# Fitting a nanobody to a mixed polar and aromatic site

A binder that covers nonpolar side chains often strips water from their polar neighbours, and it must then supply new partners for those groups. This problem arises on the target considered here, a DinB superfamily protein from Ohtaekwangia, where helices and an adjoining loop set aromatic rings among histidines, amides, hydroxyls and charges. Every structure and binding outcome described below is a computational prediction, not a measurement.

Target sequence, possibly a single domain: MKRFLDTWDINNRINLLLLDSFTEEQFRKLLSGHRKADLTKHFVHIYNTRLLWLEQNDPTLANGLEKLNDHGLEKETLKEGLGKTGDAITQLIQKTMREGKVKSFSTPYEFLVFMISHEAQCRNKIVMTSISIMN

Starting nanobody: DVQLQESGGGLVQAGGSLRLSCAASGSIDSFNLVGWWRQAPGKEREFVARILNGTTKALADSVKGRFTISIDSAENTLALQMNRLKPEDTAVYYCFALSFGIYWGQGTQVTVSS

Predicted structure:
Amino acid sequence: MKRFLDTWDINNRINLLLLDSFTEEQFRKLLSGHRKADLTKHFVHIYNTRLLWLEQNDPTLANGLEKLNDHGLEKETLKEGLGKTGDAITQLIQKTMREGKVKSFSTPYEFLVFMISHEAQCRNKIVMTSISIMN
Amino acid sequence: DVQLQESGGGLVQAGGSLRLSCAASGSIDSFNLVGWWRQAPGKEREFVARILNGTTKALADSVKGRFTISIDSAENTLALQMNRLKPEDTAVYYCFALSFGIYWGQGTQVTVSS
Repeated sequence: MKRFLDTWDINNRINLLLLDSFTEEQFRKLLSGHRKADLTKHFVHIYNTRLLWLEQNDPTLANGLEKLNDHGLEKETLKEGLGKTGDAITQLIQKTMREGKVKSFSTPYEFLVFMISHEAQCRNKIVMTSISIMN
Repeated sequence: DVQLQESGGGLVQAGGSLRLSCAASGSIDSFNLVGWWRQAPGKEREFVARILNGTTKALADSVKGRFTISIDSAENTLALQMNRLKPEDTAVYYCFALSFGIYWGQGTQVTVSS
């Protein structure tokens, strides 16, 4: 139990460190041409995906958490949201491992691996987008 | 942006079968998760079946042994074969896809009469 919770905590701290590494101006910068590289969109996707799984498995863990959109969203609001959903997912992991089940996933371990793997893929997208913005 | 379009819903008697199909504007094989959720009147949307990374399938306990989920790569569609349907399966069925966005279809009505 503790090592799985530590693994999730590390994943969420990496997301928060990545977010903090951008200035507000960089966070909202758009690429020219036919592509939009709004870093807000990618972080919002991480948040909304966590909310999806919380609502599906235990809506009480999603109380007071609302879906975010990327229009006009400030970095601090997103940071707070990632912190709160990170804590809520910690509670969901604890619950699902105690019960031995989770909706939409074969096991709580499949759920944990999917969450970390998916968010790592999203971080790669953020990093690649940030390189494009800084050029 | 991904567009999802369901088809194959309708009215069927208990014990009957239906096949739902979901067409995607992007490659159905490329999503981290694709699947089917359903919503009965007055209830929350609930999981039915999904495929992880194009290969790993899971179904809700209530439909195991009756429903089958598959991808048709040639037609670029996600399918849900529903056999031995029960009145409790009556719902709007939604196609769902997840990658770098969360995408829902518009839904298709399935009505199972007793």

Numbering runs sequentially along each chain and follows no antibody scheme. In the starting model, binder N32 and L33 of CDR1 cover target W53, F114 and H118, with a hydrogen bond to Q121. CDR2 faces target E110, F114 and the loop from S104 to S106. CDR3 lies across the helices, while framework residues W37 and F47 meet target Q56 and S104, respectively.

## Trial 1: Positions 56, 98 and 99

The binder changes are T to I at position 56, L to F at position 98 and S to V at position 99. In CDR2, T56 grazes target E110. In CDR3, L98 rests against target T49 and F114, and S99 makes backbone hydrogen bonds to target H45 and H118.

Given these changes, the model would expect greatly diminished binding, and the starting design stands. The variant has no reliable placement on the target. Added bulk in CDR3 may be responsible, but the changes cannot be separated.

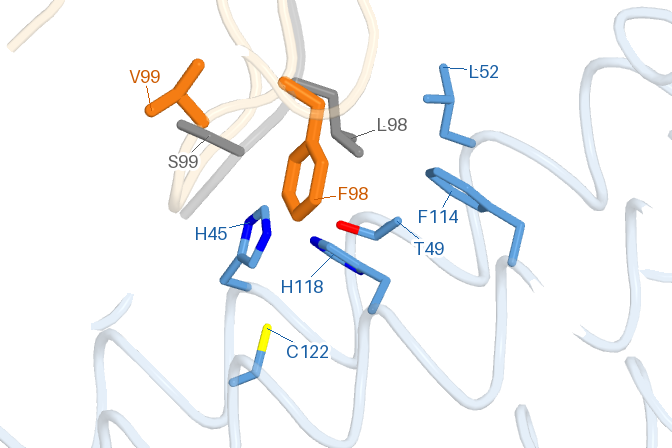
L to F at position 98 and S to V at position 99, overlaid on the earlier pose, with old side chains gray, new ones orange and target residues, including H45, F114 and H118, blue. In every panel, a dashed line is a polar contact in that particular model; the text goes by what most predictions agree on, which may be fewer bonds.

## Trial 2: Position 98

The change of L to G at position 98 removes the side chain that meets target T49 and F114. The predicted interaction loses much of its strength against the starting design, which is retained. No dependable bound arrangement emerges. Glycine probably leaves a nonpolar space unfilled and may also loosen the loop.

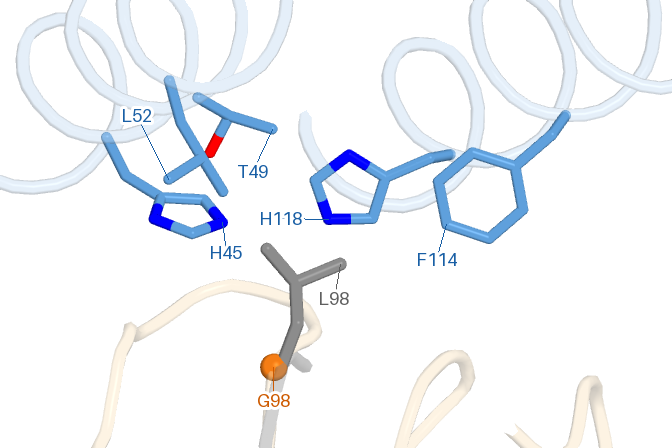
L to G at position 98, overlaid on the earlier pose near target T49, F114 and H118.

## Trial 3: Positions 50, 58 and 98

This trial combines R to N at position 50, A to S at position 58 and L to F at position 98. In CDR2, R50 forms a salt bridge with target E110 and a hydrogen bond to the backbone of S104, while A58 brushes target S106. Binder L98 contacts target T49 and F114.

For this binder, the combination is predicted to hinder binding severely, and it is discarded. The model cannot place the variant with confidence. Either the lost charge or the larger ring could account for this.

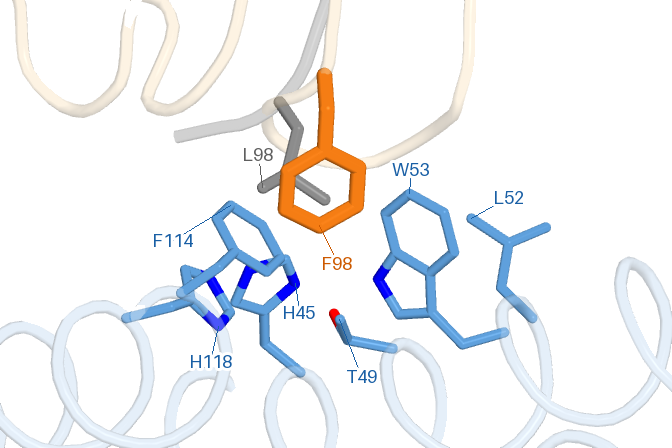
L to F at position 98, among target T49, W53, F114 and H118.

## Trial 4: Position 98

The single change of L to Y at position 98 replaces the leucine lying against target T49 and F114. Given tyrosine, the model would expect sharply diminished binding, so leucine stays. The bound geometry is uncertain, but a rigid ring with a hydroxyl plausibly demands more room than this site offers.

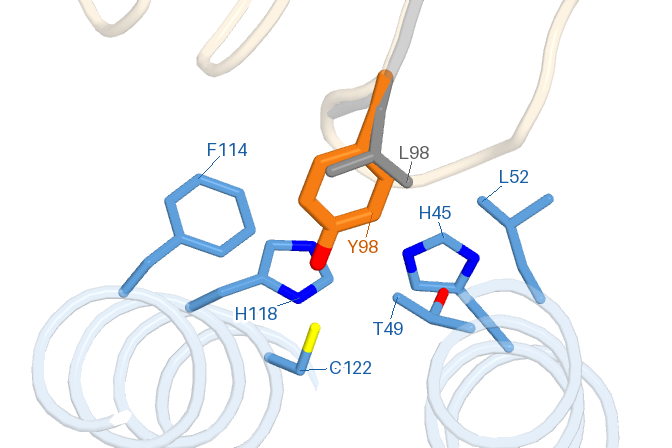
L to Y at position 98, overlaid on the earlier pose near target T49, F114 and C122.

## Trial 5: Positions 53, 100 and 102

The changes are N to F at position 53, F to Y at position 100 and I to N at position 102. Binder N53, in CDR2, has no persistent partner. In CDR3, F100 lies against target Q121, C122 and K125, and I102 against target N48.

The modelled interaction gains considerable strength over the starting design, and this variant becomes the best design so far. Binder F53 reaches target F114, Y100 hydrogen bonds to target Q121 while still touching K125, and N102 hydrogen bonds to target T49, which binder L98 no longer contacts. Better pairing of polar groups and extra aromatic contact are both plausible causes, although neither is isolated here.

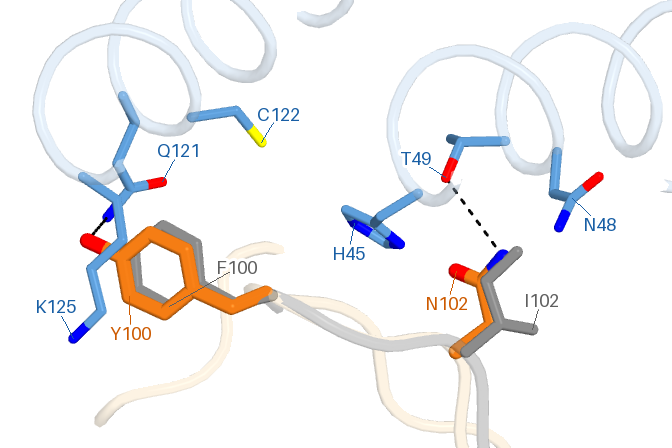
F to Y at position 100 and I to N at position 102, with target N48, T49, Q121 and K125.

## Trial 6: Position 55

The change of T to G at position 55 affects a CDR2 residue with no lasting target contact. For this binder, glycine is predicted to help binding, and it is carried forward.

Glycine makes no lasting contact either, and two contacts disappear: binder L52 with target F105, and binder F53 with target F114. The contacts therefore do not explain the gain. Glycine may let the loop turn with less strain.

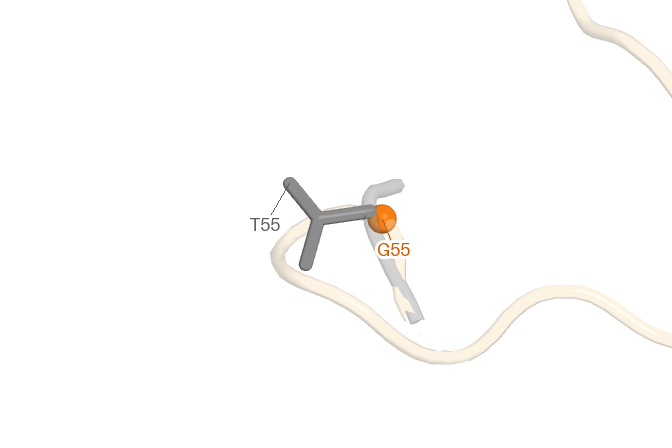
T to G at position 55, with no target residue near enough to be drawn.

## Trial 7: Positions 50, 58 and 100

This variant carries R to I at position 50, A to V at position 58 and Y to R at position 100. Binder R50 bonds to target E110 and S104, A58 lightly touches target S104 and S106, and Y100 rests on target Q121 and K125.

Given these changes, the model would expect far weaker binding than for the best design so far, and none is kept. No trustworthy complex is found. Isoleucine cannot preserve the salt bridge, and the new arginine may be repelled by target K125.

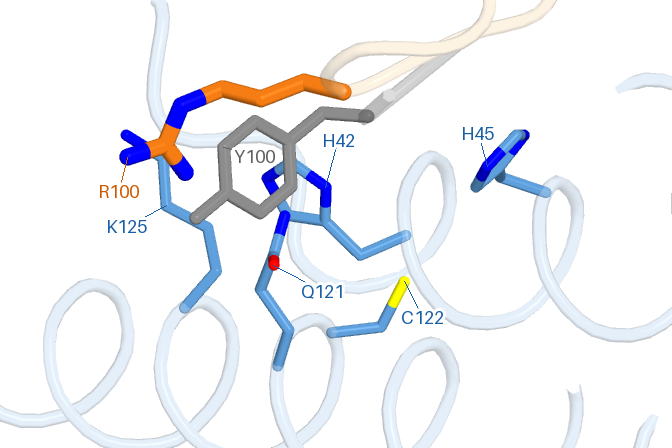
Y to R at position 100, overlaid on the earlier pose near target Q121, C122 and K125.

## Trial 8: Positions 50, 100 and 101

Here the changes are R to Y at position 50, Y to R at position 100 and G to R at position 101. Binder R50 holds target E110 and S104, Y100 covers target Q121 and K125, and G101 of CDR3 skims target H45.

The predicted interaction loses a great deal of strength against the best design so far, and the variant is set aside. Its position on the target is unresolved. Removing positive charge near a glutamate and adding it near a lysine seems unfavorable, though the loss of glycine could also contribute.

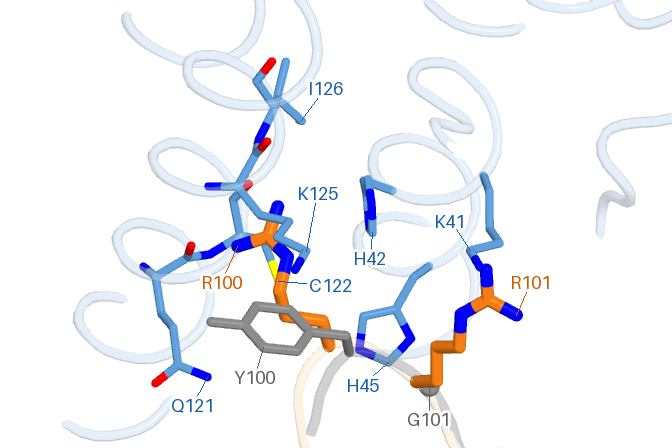
Y to R at position 100 and G to R at position 101, overlaid on the earlier pose near target K41, H45 and K125.

## Trial 9: Positions 57, 100 and 101

The changes are K to N at position 57, Y to V at position 100 and G to A at position 101. Binder K57, in CDR2, grazes target S106, Y100 lies on target Q121 and K125, and G101 just reaches target H45.

For this binder, the set is predicted to hinder binding greatly, and it is dropped. Binder N57 and A101 keep the same faint contacts, and V100 meets target Q121, C122 and K125. Elsewhere, binder F47 and T56 gain hydrogen bonds to target Q56 and S106, respectively, binder L52 regains target F105, and binder N32 leaves target F114. These shifts offer no clear explanation, but losing the ring or the glycine might.

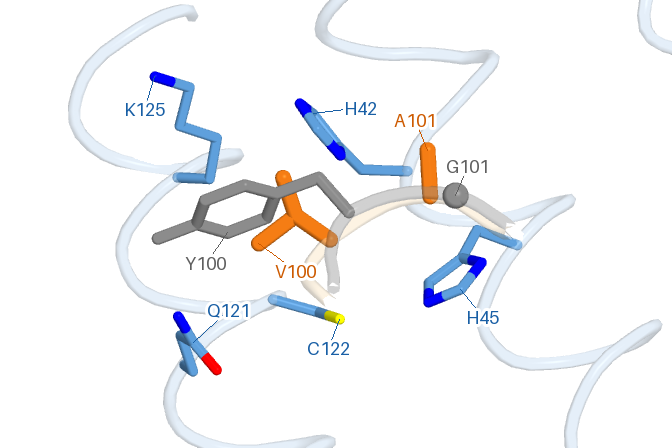
Y to V at position 100 and G to A at position 101, with target H45, Q121 and K125.

## Trial 10: Position 101

The change of G to N at position 101 alters only the residue that skims target H45. Given asparagine, the model would expect strongly diminished binding, so glycine remains.

The marginal contact with H45 persists and does not explain the loss. CDR3 may need a backbone conformation or close approach that glycine alone allows, which would also fit the arginine and alanine variants at this position.

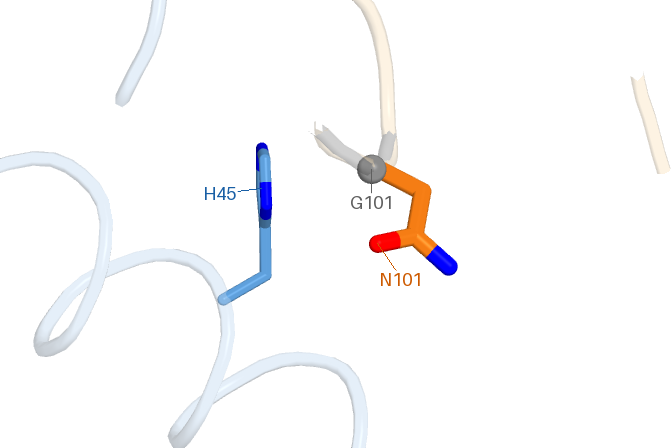
G to N at position 101, beside target H45.

## Trial 11: Positions 31, 56 and 98

This trial makes F to L at position 31, T to S at position 56 and L to I at position 98. Binder F31, in CDR1, has no regular partner, T56 brushes target E110, and L98 now rests on target F114 and H118.

The modelled interaction roughly keeps the strength of the best design so far, and the changes are not adopted. Binder L31 remains without a partner, S56 hydrogen bonds to target E110, and I98 adds target W53 to the leucine's contacts, while binder W37 loses its packing against target Q56. Position 98 appears to tolerate an aliphatic group of the same size, although opposing effects could be cancelling.

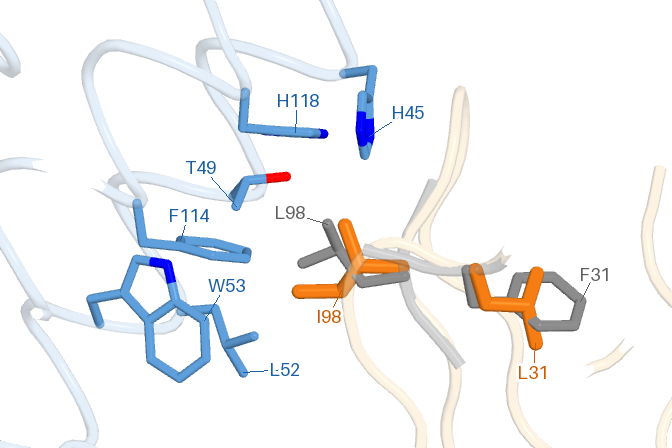
L to I at position 98 and F to L at position 31, with target W53, F114 and H118.

## Trial 12: Position 102

The change of N to Y at position 102 replaces the amide that hydrogen bonds to target T49. For this binder, tyrosine is predicted to hinder binding markedly, and asparagine is kept.

The ring settles against target N48 and L52, and the hydrogen bond is gone. A compact polar group seems to suit this spot better than added bulk, consistent with the earlier move away from isoleucine.

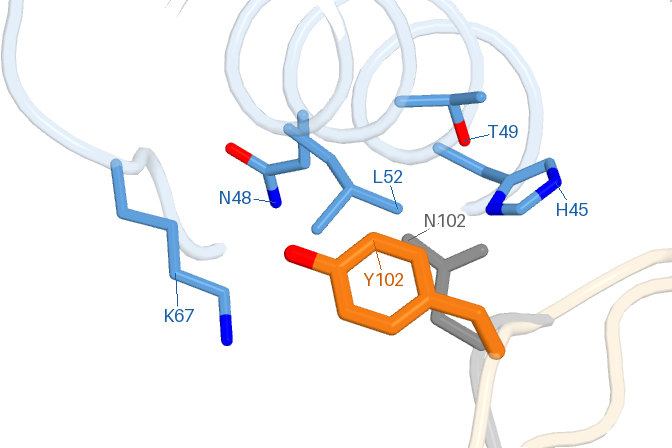
N to Y at position 102, with target N48, T49 and L52.

## Trial 13: Position 58

The change of A to F at position 58 enlarges a side chain that only just reaches target S104 and S106. Given phenylalanine, the model would expect improved binding, and the variant becomes the best design so far.

The ring lies along target S104, F105 and S106. It probably buries loop surface that a methyl group leaves exposed to water.

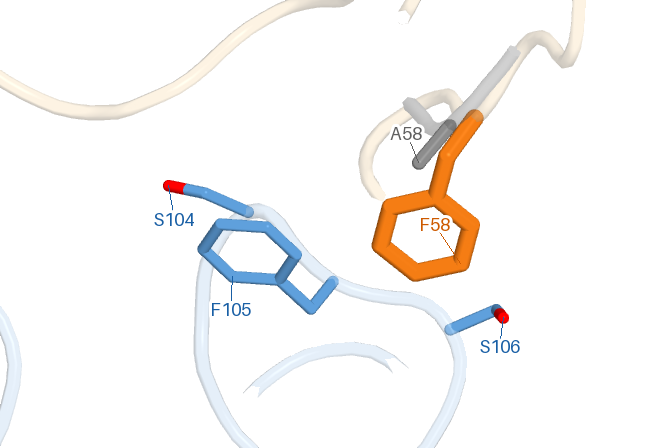
A to F at position 58, with target S104, F105 and S106.

## Trial 14: Positions 50, 96 and 100

The changes are R to T at position 50, F to M at position 96 and Y to N at position 100. Binder R50 bonds to target E110 and S104, and F96 of CDR3 rests on target L52. Binder Y100 now contacts target H42, Q121, C122 and K125, with a hydrogen bond to Q121.

The predicted interaction falls far below the strength of the best design so far, which is retained. The model settles on no convincing complex. A charge and two rings are lost together, so the cause cannot be assigned.

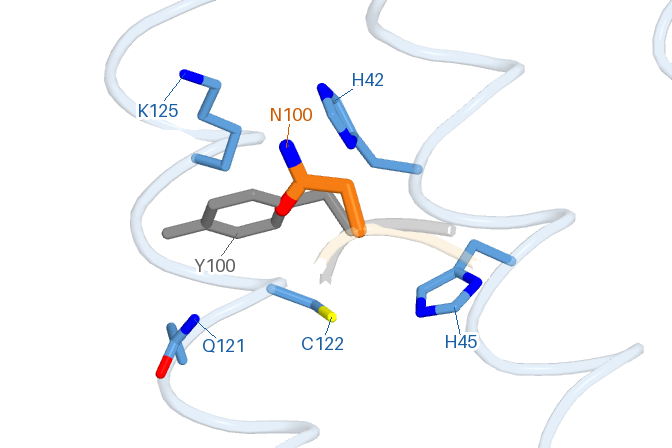
Y to N at position 100, overlaid on the earlier pose near target H42, Q121 and K125.

## Trial 15: Position 100

The change of Y to F at position 100 removes the hydroxyl from a residue that hydrogen bonds to target Q121 and also touches H42, C122 and K125. For this binder, the change is predicted to be about neutral, and tyrosine stays.

Phenylalanine keeps the same neighbours without the hydrogen bond, and binder W37 loses its bond to target Q56. The ring thus appears to matter more than the hydroxyl, suggesting that the gain in trial 5 owes more to the other changes.

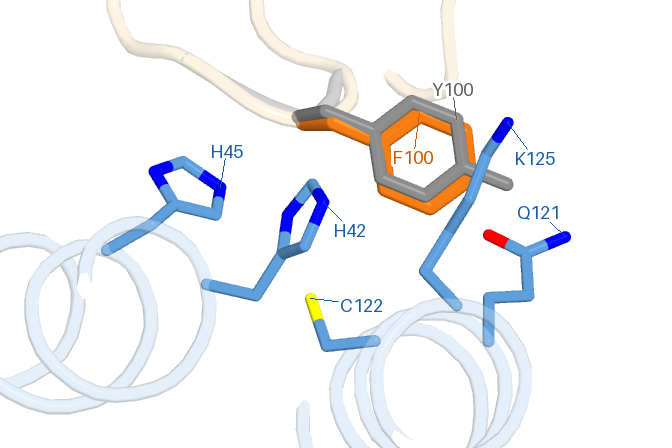
Y to F at position 100, with target H42, Q121, C122 and K125.

## Trial 16: Position 58

The change of F to L at position 58 replaces the ring covering target S104, F105 and S106. Given leucine, the model would expect essentially unaltered binding, and phenylalanine is retained.

Leucine covers the same residues, although binder L33 leaves target W53 and binder W37 loses its hydrogen bond to target Q56. Nonpolar reach, with or without a ring, seems sufficient here.

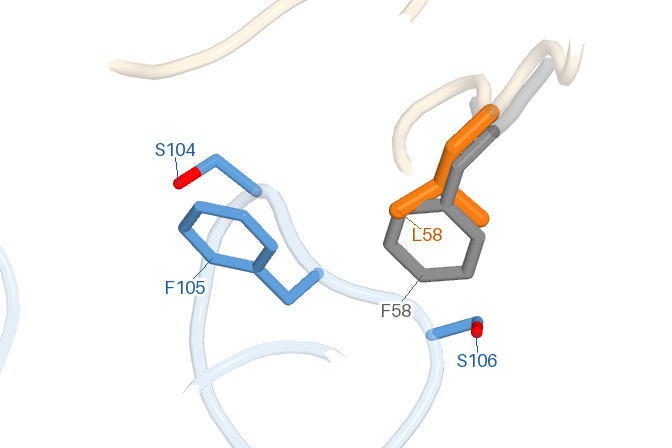
F to L at position 58, beside target S104, F105 and S106.

## Trial 17: Position 50

The change of R to Y at position 50 replaces the partner of target E110 and the S104 backbone. The computed interaction loses much of its strength against the best design so far, so arginine remains.

No reliable binding mode is obtained. Tyrosine probably cannot replace a group that supplies both positive charge and hydrogen bond donors. The same reasoning fits the asparagine, isoleucine and threonine variants, though those carry other changes.

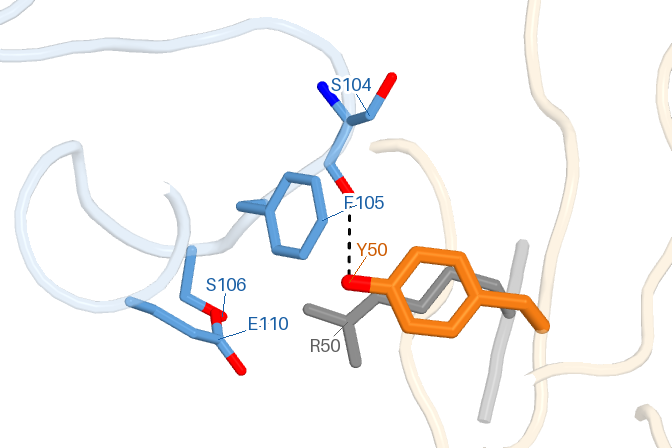
R to Y at position 50, with target S104, F105, S106 and E110.

## The resulting design and the preferences of the site

The best design overall comes from trial 13: DVQLQESGGGLVQAGGSLRLSCAASGSIDSFNLVGWWRQAPGKEREFVARILFGGTKFLADSVKGRFTISIDSAENTLALQMNRLKPEDTAVYYCFALSYGNYWGQGTQVTVSS

It carries N to F at position 53, T to G at position 55, A to F at position 58, F to Y at position 100 and I to N at position 102. Its interface is modelled with confidence, and its predicted binding is far better than that of the starting nanobody.

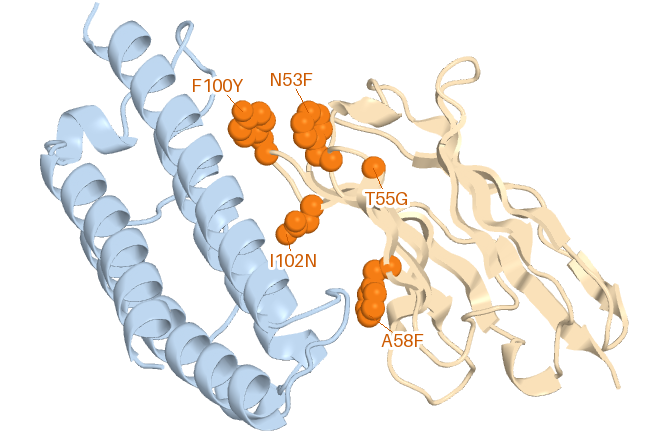
The whole final complex, with the target pale blue, the binder pale orange and side chains that differ from the start as orange spheres.

The predictions favor a binder with arginine at position 50 to pair with target E110 and S104, and a medium aliphatic side chain at position 98 against target W53, F114 and H118. Around these, they favor phenylalanine or leucine at position 58 on the target loop, tyrosine or phenylalanine at position 100 over target Q121 and K125, and asparagine at position 102 for target T49. Glycine is preferred at positions 55 and 101, probably for reasons of loop shape. Binder N32, L33, W37, F47, L52, F96 and the S99 backbone complete the modelled interface, but none is tested alone. The predictions argue against removing the charge at position 50, placing glycine or a ring at position 98, adding a side chain at position 101, or putting a bulky ring at position 102.